# Designing a minibinder for holo-[acyl-carrier-protein] synthase

The target is holo-[acyl-carrier-protein] synthase from Maridesulfovibrio salexigens.

Target sequence: MIIGLGIDITELDRIKRSLDKYGERFAEKILTPAEIELIPAKNPVPYVAARFAAKEAAVKALGTGFAEGITFHTIEITRLDSGAPQLNFLGKALERSKSMGVEGIHISITHGRDTAAAVVVLEK

Starting binder: SDDEKKYRIKLYPKKIKGELYRVISITKKGTDDKQLLYLKLKSEKDARKVAEYVKKEFKAGDIEYE

Modelled complex:
């Protein structure tokens, strides 16, 4: 049973402008330490944008937004051996997911030339 | 009108490693036909709910059932 849905579409130029303006502080605000270690050296903007969109979609699916201790750092995107993205809730986001009875998380993320998109589905 | 919509959504059954799924596929209409988002769910009812949500948020054309 689906108990949460979230989607986000983010323009790459928005992320590029934020990275240009704030530098590493912006990346550190959006990404966990593990995610920062994996930033592509050549083209970081799509990577950061995809995670930004995924985390926005995740908090929409939780029904909270970035509130009540739920931050960009309480959501982490990892890769399975297949290369598929996996969304992990941490800290307060994990507590929220447990209180909702979340037993399954489905995520899709991608980026094109000018946009990144993500969808998150939470199942009981 | 559906002809003016930038995104196409398909909902179809697919067997993956012997298990039946319902696939929701979102593509951007255009020269590359690139798939933007791809979800697989076990329940057809749940897949329809997700597809309708995505259609609304993307302002996509009618869902194509295969």
């Amino acid at each position: 049973m689906i108990i949460g849905l979230g989607i986000d579409i983010t323009e790459l130029d928005r992320i590029k402008r934020s990275l240009d303006k704030y530098g590493e502080r912006f990346a550190e605000k959006i990404l966990t330490p593990a995610e920062i270690e994996l930033i592509p050296a050549k083209n970081p903007v799509p990577y950061v944008a995809a995670r930004f969109a995924a985390k926005e979609a995740a908090v929409k699916a939780l029904g909270t937004g970035f509130a009540e201790g739920i931050t960009f750092h309480t959501i982490e995107i990892t890769r399975l051996d297949s290369g598929a993205p996996q969304l992990n809730f941490l800290g307060k986001a994990l507590e929220r997911s447990k209180s909702m009875g979340v037993e399954g998380i489905h995520i899709s993320i991608t980026h094109g030339r000018d946009t990144a998109a993500a969808v998150v589905v939470l199942e009981k | 009108s559906d002809d003016e919509k930038k995104y196409r959504i398909k909902l179809y059954p697919k067997k993956i490693k012997g298990e039946l799924y319902r696939v929701i596929s979102i593509t951007k209409k255009g020269t590359d036909d690139k798939q933007l988002l791809y979800l697989k769910l076990k329940s057809e009812k749940d897949a329809r709910k997700v597809a309708e949500y995505v259609k609304k948020e993307f302002k996509a054309g009618d869902i194509e059932y295969e």

Every structure and binding change described here is a computer prediction rather than an experimental observation.

## The binder's third strand and helix

Q: What does Leu39→Met + Leu41→Phe do in the binder's third strand and the loop after it?

A: Predicted binding is reduced, so the start remains the working design. Leu39 rests on target Ser108 and Val119, and Leu41 on target His106. The longer or bulkier replacements may fit poorly, but the variant has no reliable pose to inspect.

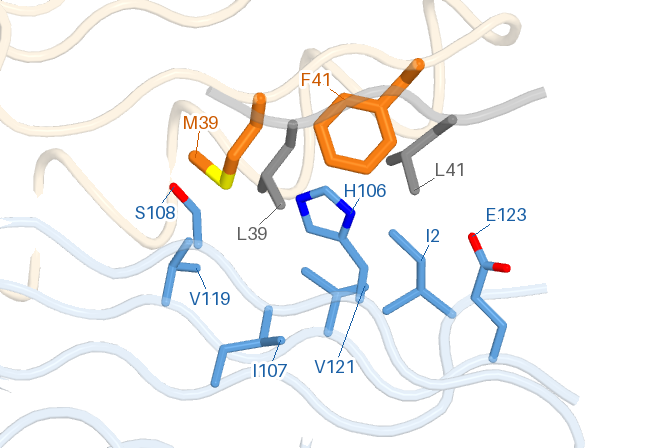
Leu39→Met + Leu41→Phe near target His106, Ser108 and Val119, with old side chains gray, new ones orange and target residues blue. Here and below, any dashes link polar atoms that lie close in one sampled model; the text counts only contacts that most of the models share.

Q: How does Tyr53→Leu fare in the binder's helix?

A: It gives a predicted loss and is dropped. Tyr53 lies over target Leu5, Gly6 and Ile7 and hydrogen-bonds to the Ile7 backbone. The variant cannot be placed confidently; perhaps a branched, wholly nonpolar side chain suits this exposed backbone poorly.

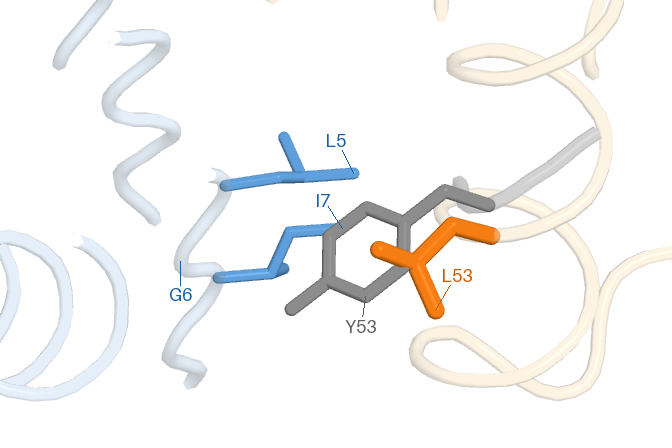
Tyr53→Leu beside target Leu5, Gly6 and Ile7.

Q: What about Lys34→Pro + Asp46→Lys, in the strand and helix respectively?

A: Predicted binding is improved, and this becomes the working design. Lys46 still touches target Ile2, but forms a salt bridge with target Glu123, where Asp46 put like charges together. Lys34 only grazed target His111, and Pro34 has no lasting contact. Among other shifts, binder Gln35 gains a hydrogen bond to the target Gly112 backbone, while binder Tyr53 loses its own bond. Charge reversal is a plausible cause, though it is not tested alone.

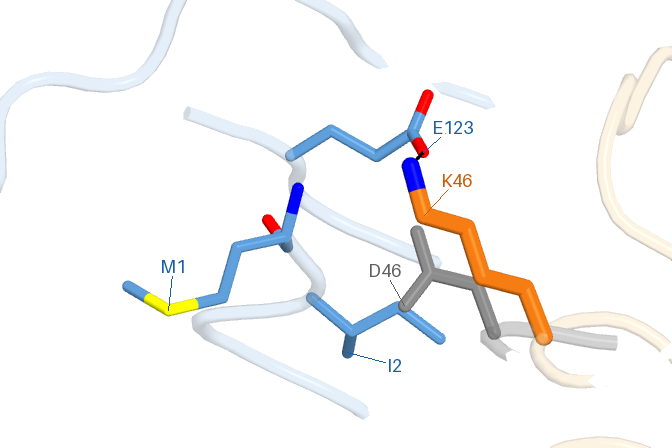
Asp46→Lys near target Met1, Ile2 and Glu123.

Q: What follows from Glu57→Asp, farther along the helix?

A: A large predicted loss follows, so Glu57 stays. Aspartate retains the contact with target Ile7 and even pairs with target Lys60, while binder Val50 loses target Val121. The shorter side chain may shift the helix, but these contacts do not readily explain so large an effect.

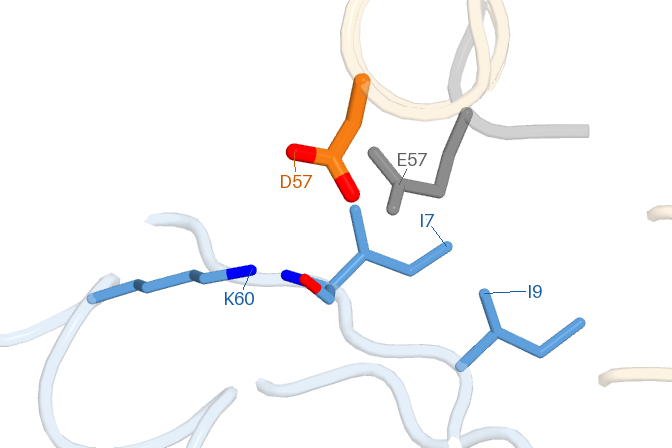
Glu57→Asp near target Ile7, Ile9 and Lys60.

Q: How does the helix respond to two aromatics, Lys49→Phe + Glu57→Trp?

A: Predicted binding is greatly reduced, and neither is kept. Lys49 only brushes target Ile2 and Leu5, while Glu57 rests on target Ile7. Those neighbors are hydrophobic, yet added bulk or lost charge may outweigh any new packing. No dependable pose emerges to settle it.

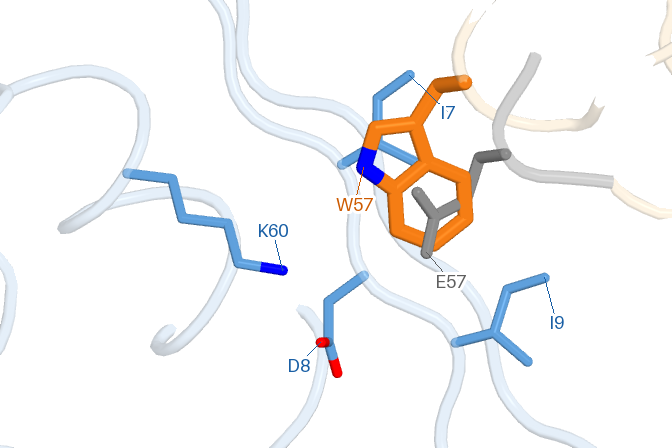
Glu57→Trp among target Ile7, Asp8, Ile9 and Lys60.

## The strand facing target Ser108 to Gly112

Q: What comes of Gln35→Pro + Glu57→Asn?

A: The pair is discarded after a large predicted loss. Gln35 meets target Thr110 and bonds to the Gly112 backbone, whereas proline, with no hydrogen-bond donor, merely skims Thr110. In the helix, Asn57 scarcely reaches target Ile7. Either weakened contact could contribute.

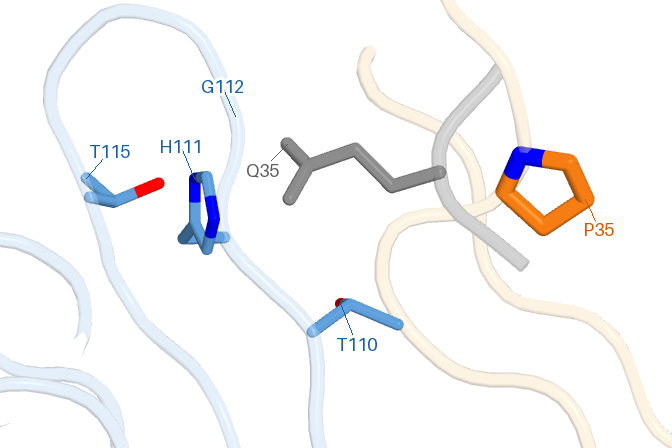
Gln35→Pro near target Thr110, His111, Gly112 and Thr115.

Q: And Leu37→Asn + Tyr38→Ser, in the middle of the strand?

A: Predicted binding is sharply reduced, with no trustworthy pose, and the working design stands. Leu37 sits against target Ser108, Thr110 and Val119, and Tyr38 makes a backbone hydrogen bond to Ser108. Polar asparagine may be costly to bury there, although removing the tyrosine ring could also matter.

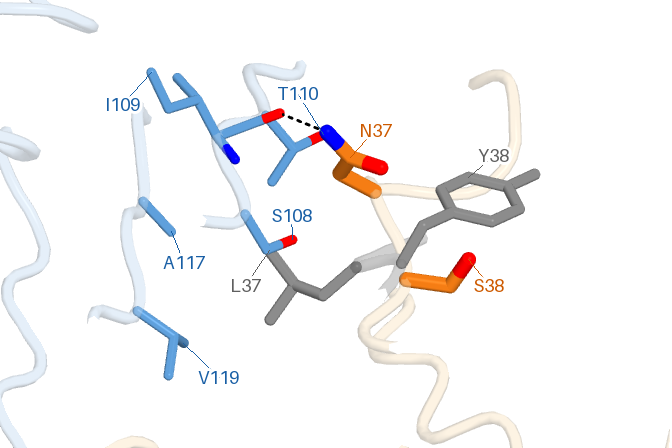
Leu37→Asn + Tyr38→Ser opposite target Ser108, Thr110 and Val119.

Q: What does Leu37→Phe do alone?

A: It brings a large predicted gain and joins the working design. Phenylalanine keeps leucine's partners and also reaches target Ile7, Ala117 and Ala118. Binder Tyr53 regains its bond to the Ile7 backbone. The small alanines probably leave room that a broad ring fills better than leucine.

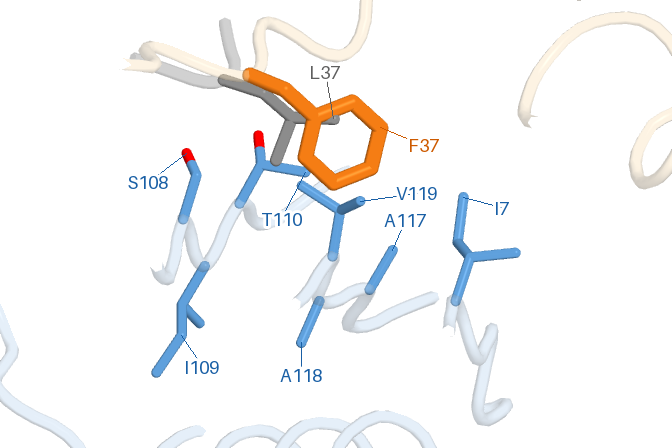
Leu37→Phe against target Ile7, Ser108, Thr110, Ala117, Ala118 and Val119.

Q: With Phe37 in place, what is the effect of Gln35→Ser?

A: The predicted loss is large, and glutamine is retained. Gln35 hydrogen-bonds to the backbone of target Gly112. Serine is also polar but may be too short to span the gap, an inference the variant's uncertain pose cannot confirm.

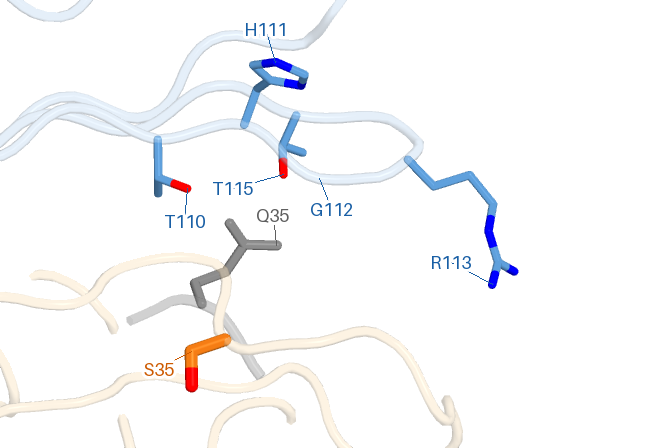
Gln35→Ser near target Thr110, Gly112 and Thr115.

## The helix and the ends of the strand

Q: What happens with Pro34→Lys + Tyr53→Glu?

A: Predicted binding is improved, and both mutations carry forward. The restored Lys34, like proline, has no steady partner. Glu53 keeps target Leu5 but gives up tyrosine's contacts with Gly6 and Ile7. Meanwhile, binder Lys28 gains a salt bridge with target Asp114, and binder Asp33 settles against target Gly112 and Arg113. Closer engagement of that loop may outweigh several lost helix contacts, but neither mutation can be credited separately.

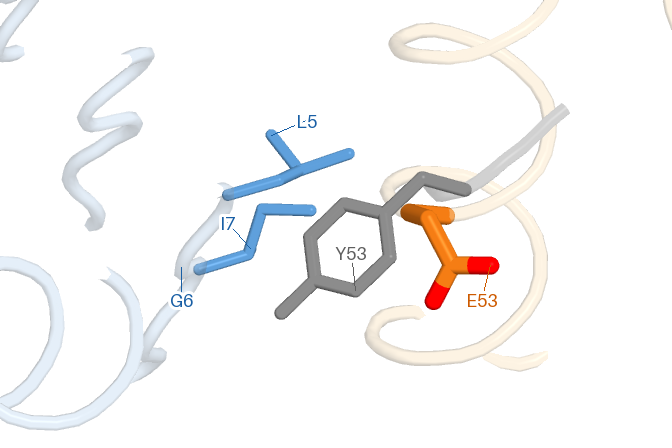
Tyr53→Glu beside target Leu5, Gly6 and Ile7.

Q: How does Tyr38→Ser + Phe58→Tyr compare?

A: It produces a large predicted loss and is set aside, its pose unresolved. Serine could in principle keep Tyr38's backbone bond to target Ser108. In the helix, Phe58 touches target Ile9 and Ala117, where an added hydroxyl might lack a partner. Losing the ring at position 38 could equally be responsible.

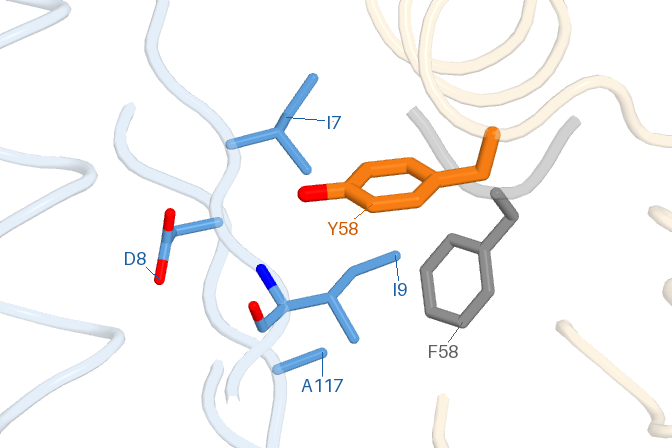
Phe58→Tyr, laid onto the earlier design's pose, near target Ile7, Ile9 and Ala117.

Q: What about Lys40→Arg + Phe58→Ile?

A: Predicted binding is greatly reduced, so both are dropped. Lys40, in the loop after the strand, makes a backbone hydrogen bond to target His106. Isoleucine may not reach target Ile9 and Ala117 as Phe58 does, but this paired trial gives no reliable pose and isolates neither mutation.

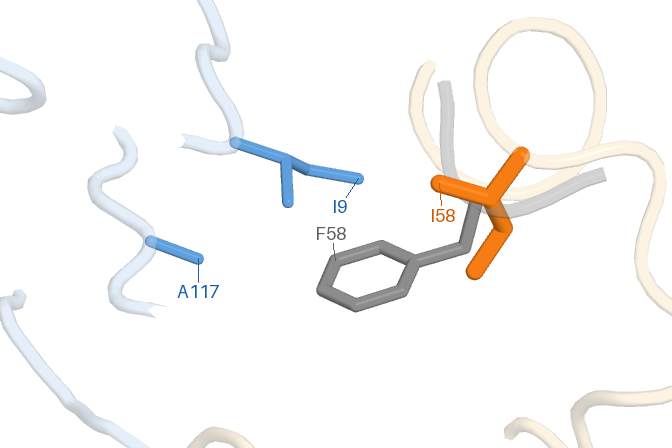
Phe58→Ile, overlaid on the earlier design's pose, beside target Ile9 and Ala117.

Q: How does Lys40→His fare by itself?

A: It causes a large predicted loss, and lysine stays. The variant has no convincing placement on the target. Histidine could also make the backbone bond to target His106, so that contact does not explain the result.

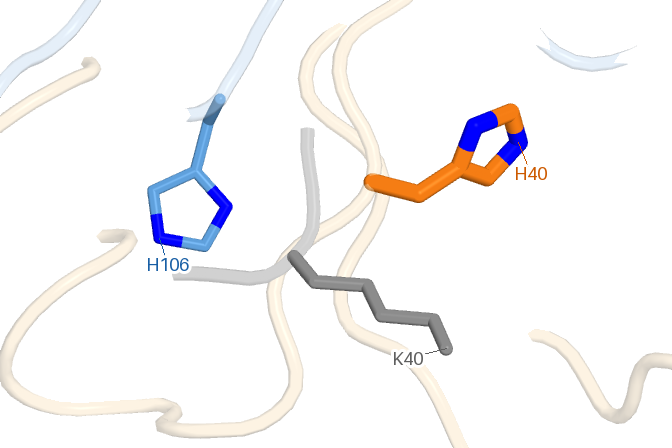
Lys40→His beside target His106.

Q: Back in the helix, what does Glu53→Ser do?

A: Predicted binding is essentially unchanged, and the working design keeps glutamate. Both side chains touch target Leu5, and in the variant binder Lys46 regains packing against target Glu123. A negative charge at position 53 therefore seems unnecessary.

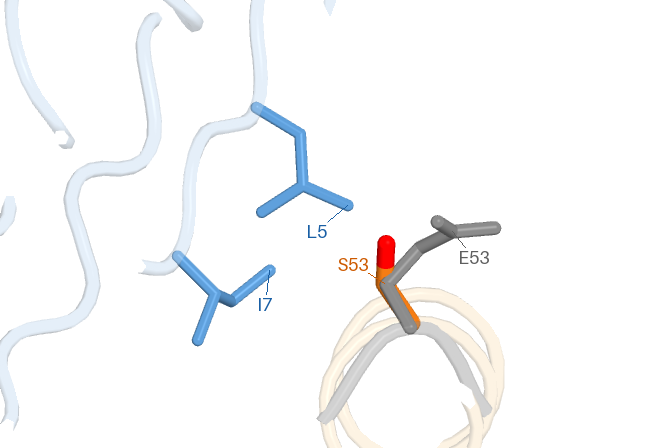
Glu53→Ser near target Leu5 and Ile7.

Q: What results from Gln35→Asn + Glu57→Asn?

A: Predicted binding is heavily reduced, and the pair is rejected. In the working design, Gln35 now lies along target Thr110, His111 and Gly112 and hydrogen-bonds to Thr115. Glu57 touches target Ile7 and Ile9 and pairs with Lys60, despite nearby Asp8. Both replacements are shorter and one removes a charge, which may break these contacts, though the new pose is uncertain.

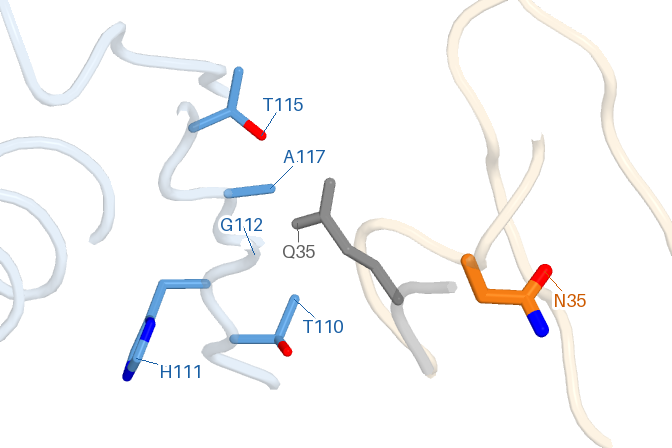
Gln35→Asn near target Thr110, His111, Gly112 and Thr115.

Q: What does Val54→Ile do in the helix?

A: It leaves predicted binding about the same, so valine stays. Isoleucine keeps the contact with target Ile7 and adds target Val119. An extra hydrophobic contact need not yield a predicted gain.

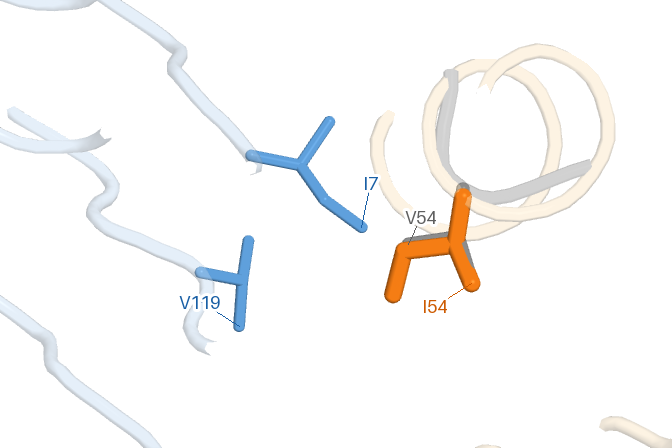
Val54→Ile against target Ile7 and Val119.

## The whole interface

The best design carries Leu37→Phe + Asp46→Lys + Tyr53→Glu. It shows a large predicted gain over the start, with a confidently modelled interface.

Final binder: SDDEKKYRIKLYPKKIKGELYRVISITKKGTDDKQLFYLKLKSEKKARKVAEEVKKEFKAGDIEYE

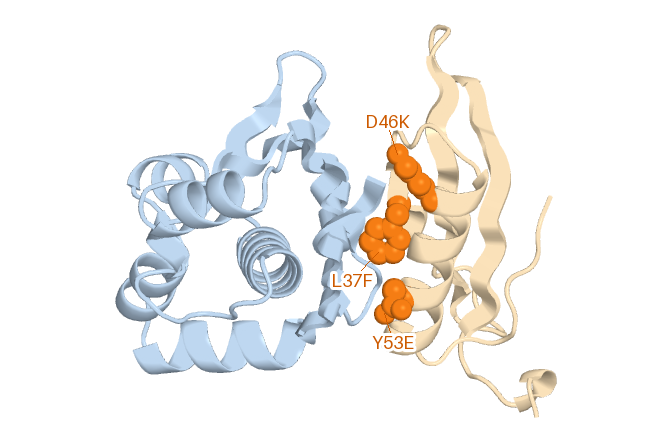
The final complex, with the target pale blue, the binder pale orange and side chains that differ from the start as orange spheres.

The predictions favor a binder strand held by backbone hydrogen bonds from positions 38 and 40 to target Ser108 and His106. Its clearest side-chain gain is phenylalanine at 37, covering the target around Ala117 and Val119. Glutamine at 35 is preferred for reaching the target's Gly112 loop, where binder Lys28 and Asp32 pair with target Asp114 and Arg113. Lysine is preferred to histidine at 40, for unclear reasons.

Along the binder's helix, they favor glutamate at 57, near target Ile7 and Lys60. On evidence from paired mutations only, they also favor lysine at 46, opposite target Glu123, and phenylalanine at 58. Position 53 accepts glutamate or serine, and 54 accepts valine or isoleucine.

They argue against shortening side chains 35 or 57 and against replacing Tyr53 with leucine. Less certainly, they disfavor small polar residues at 37 and 38, aromatics at 49 and 57, and exchanging the leucines at 39 and 41 for methionine and phenylalanine.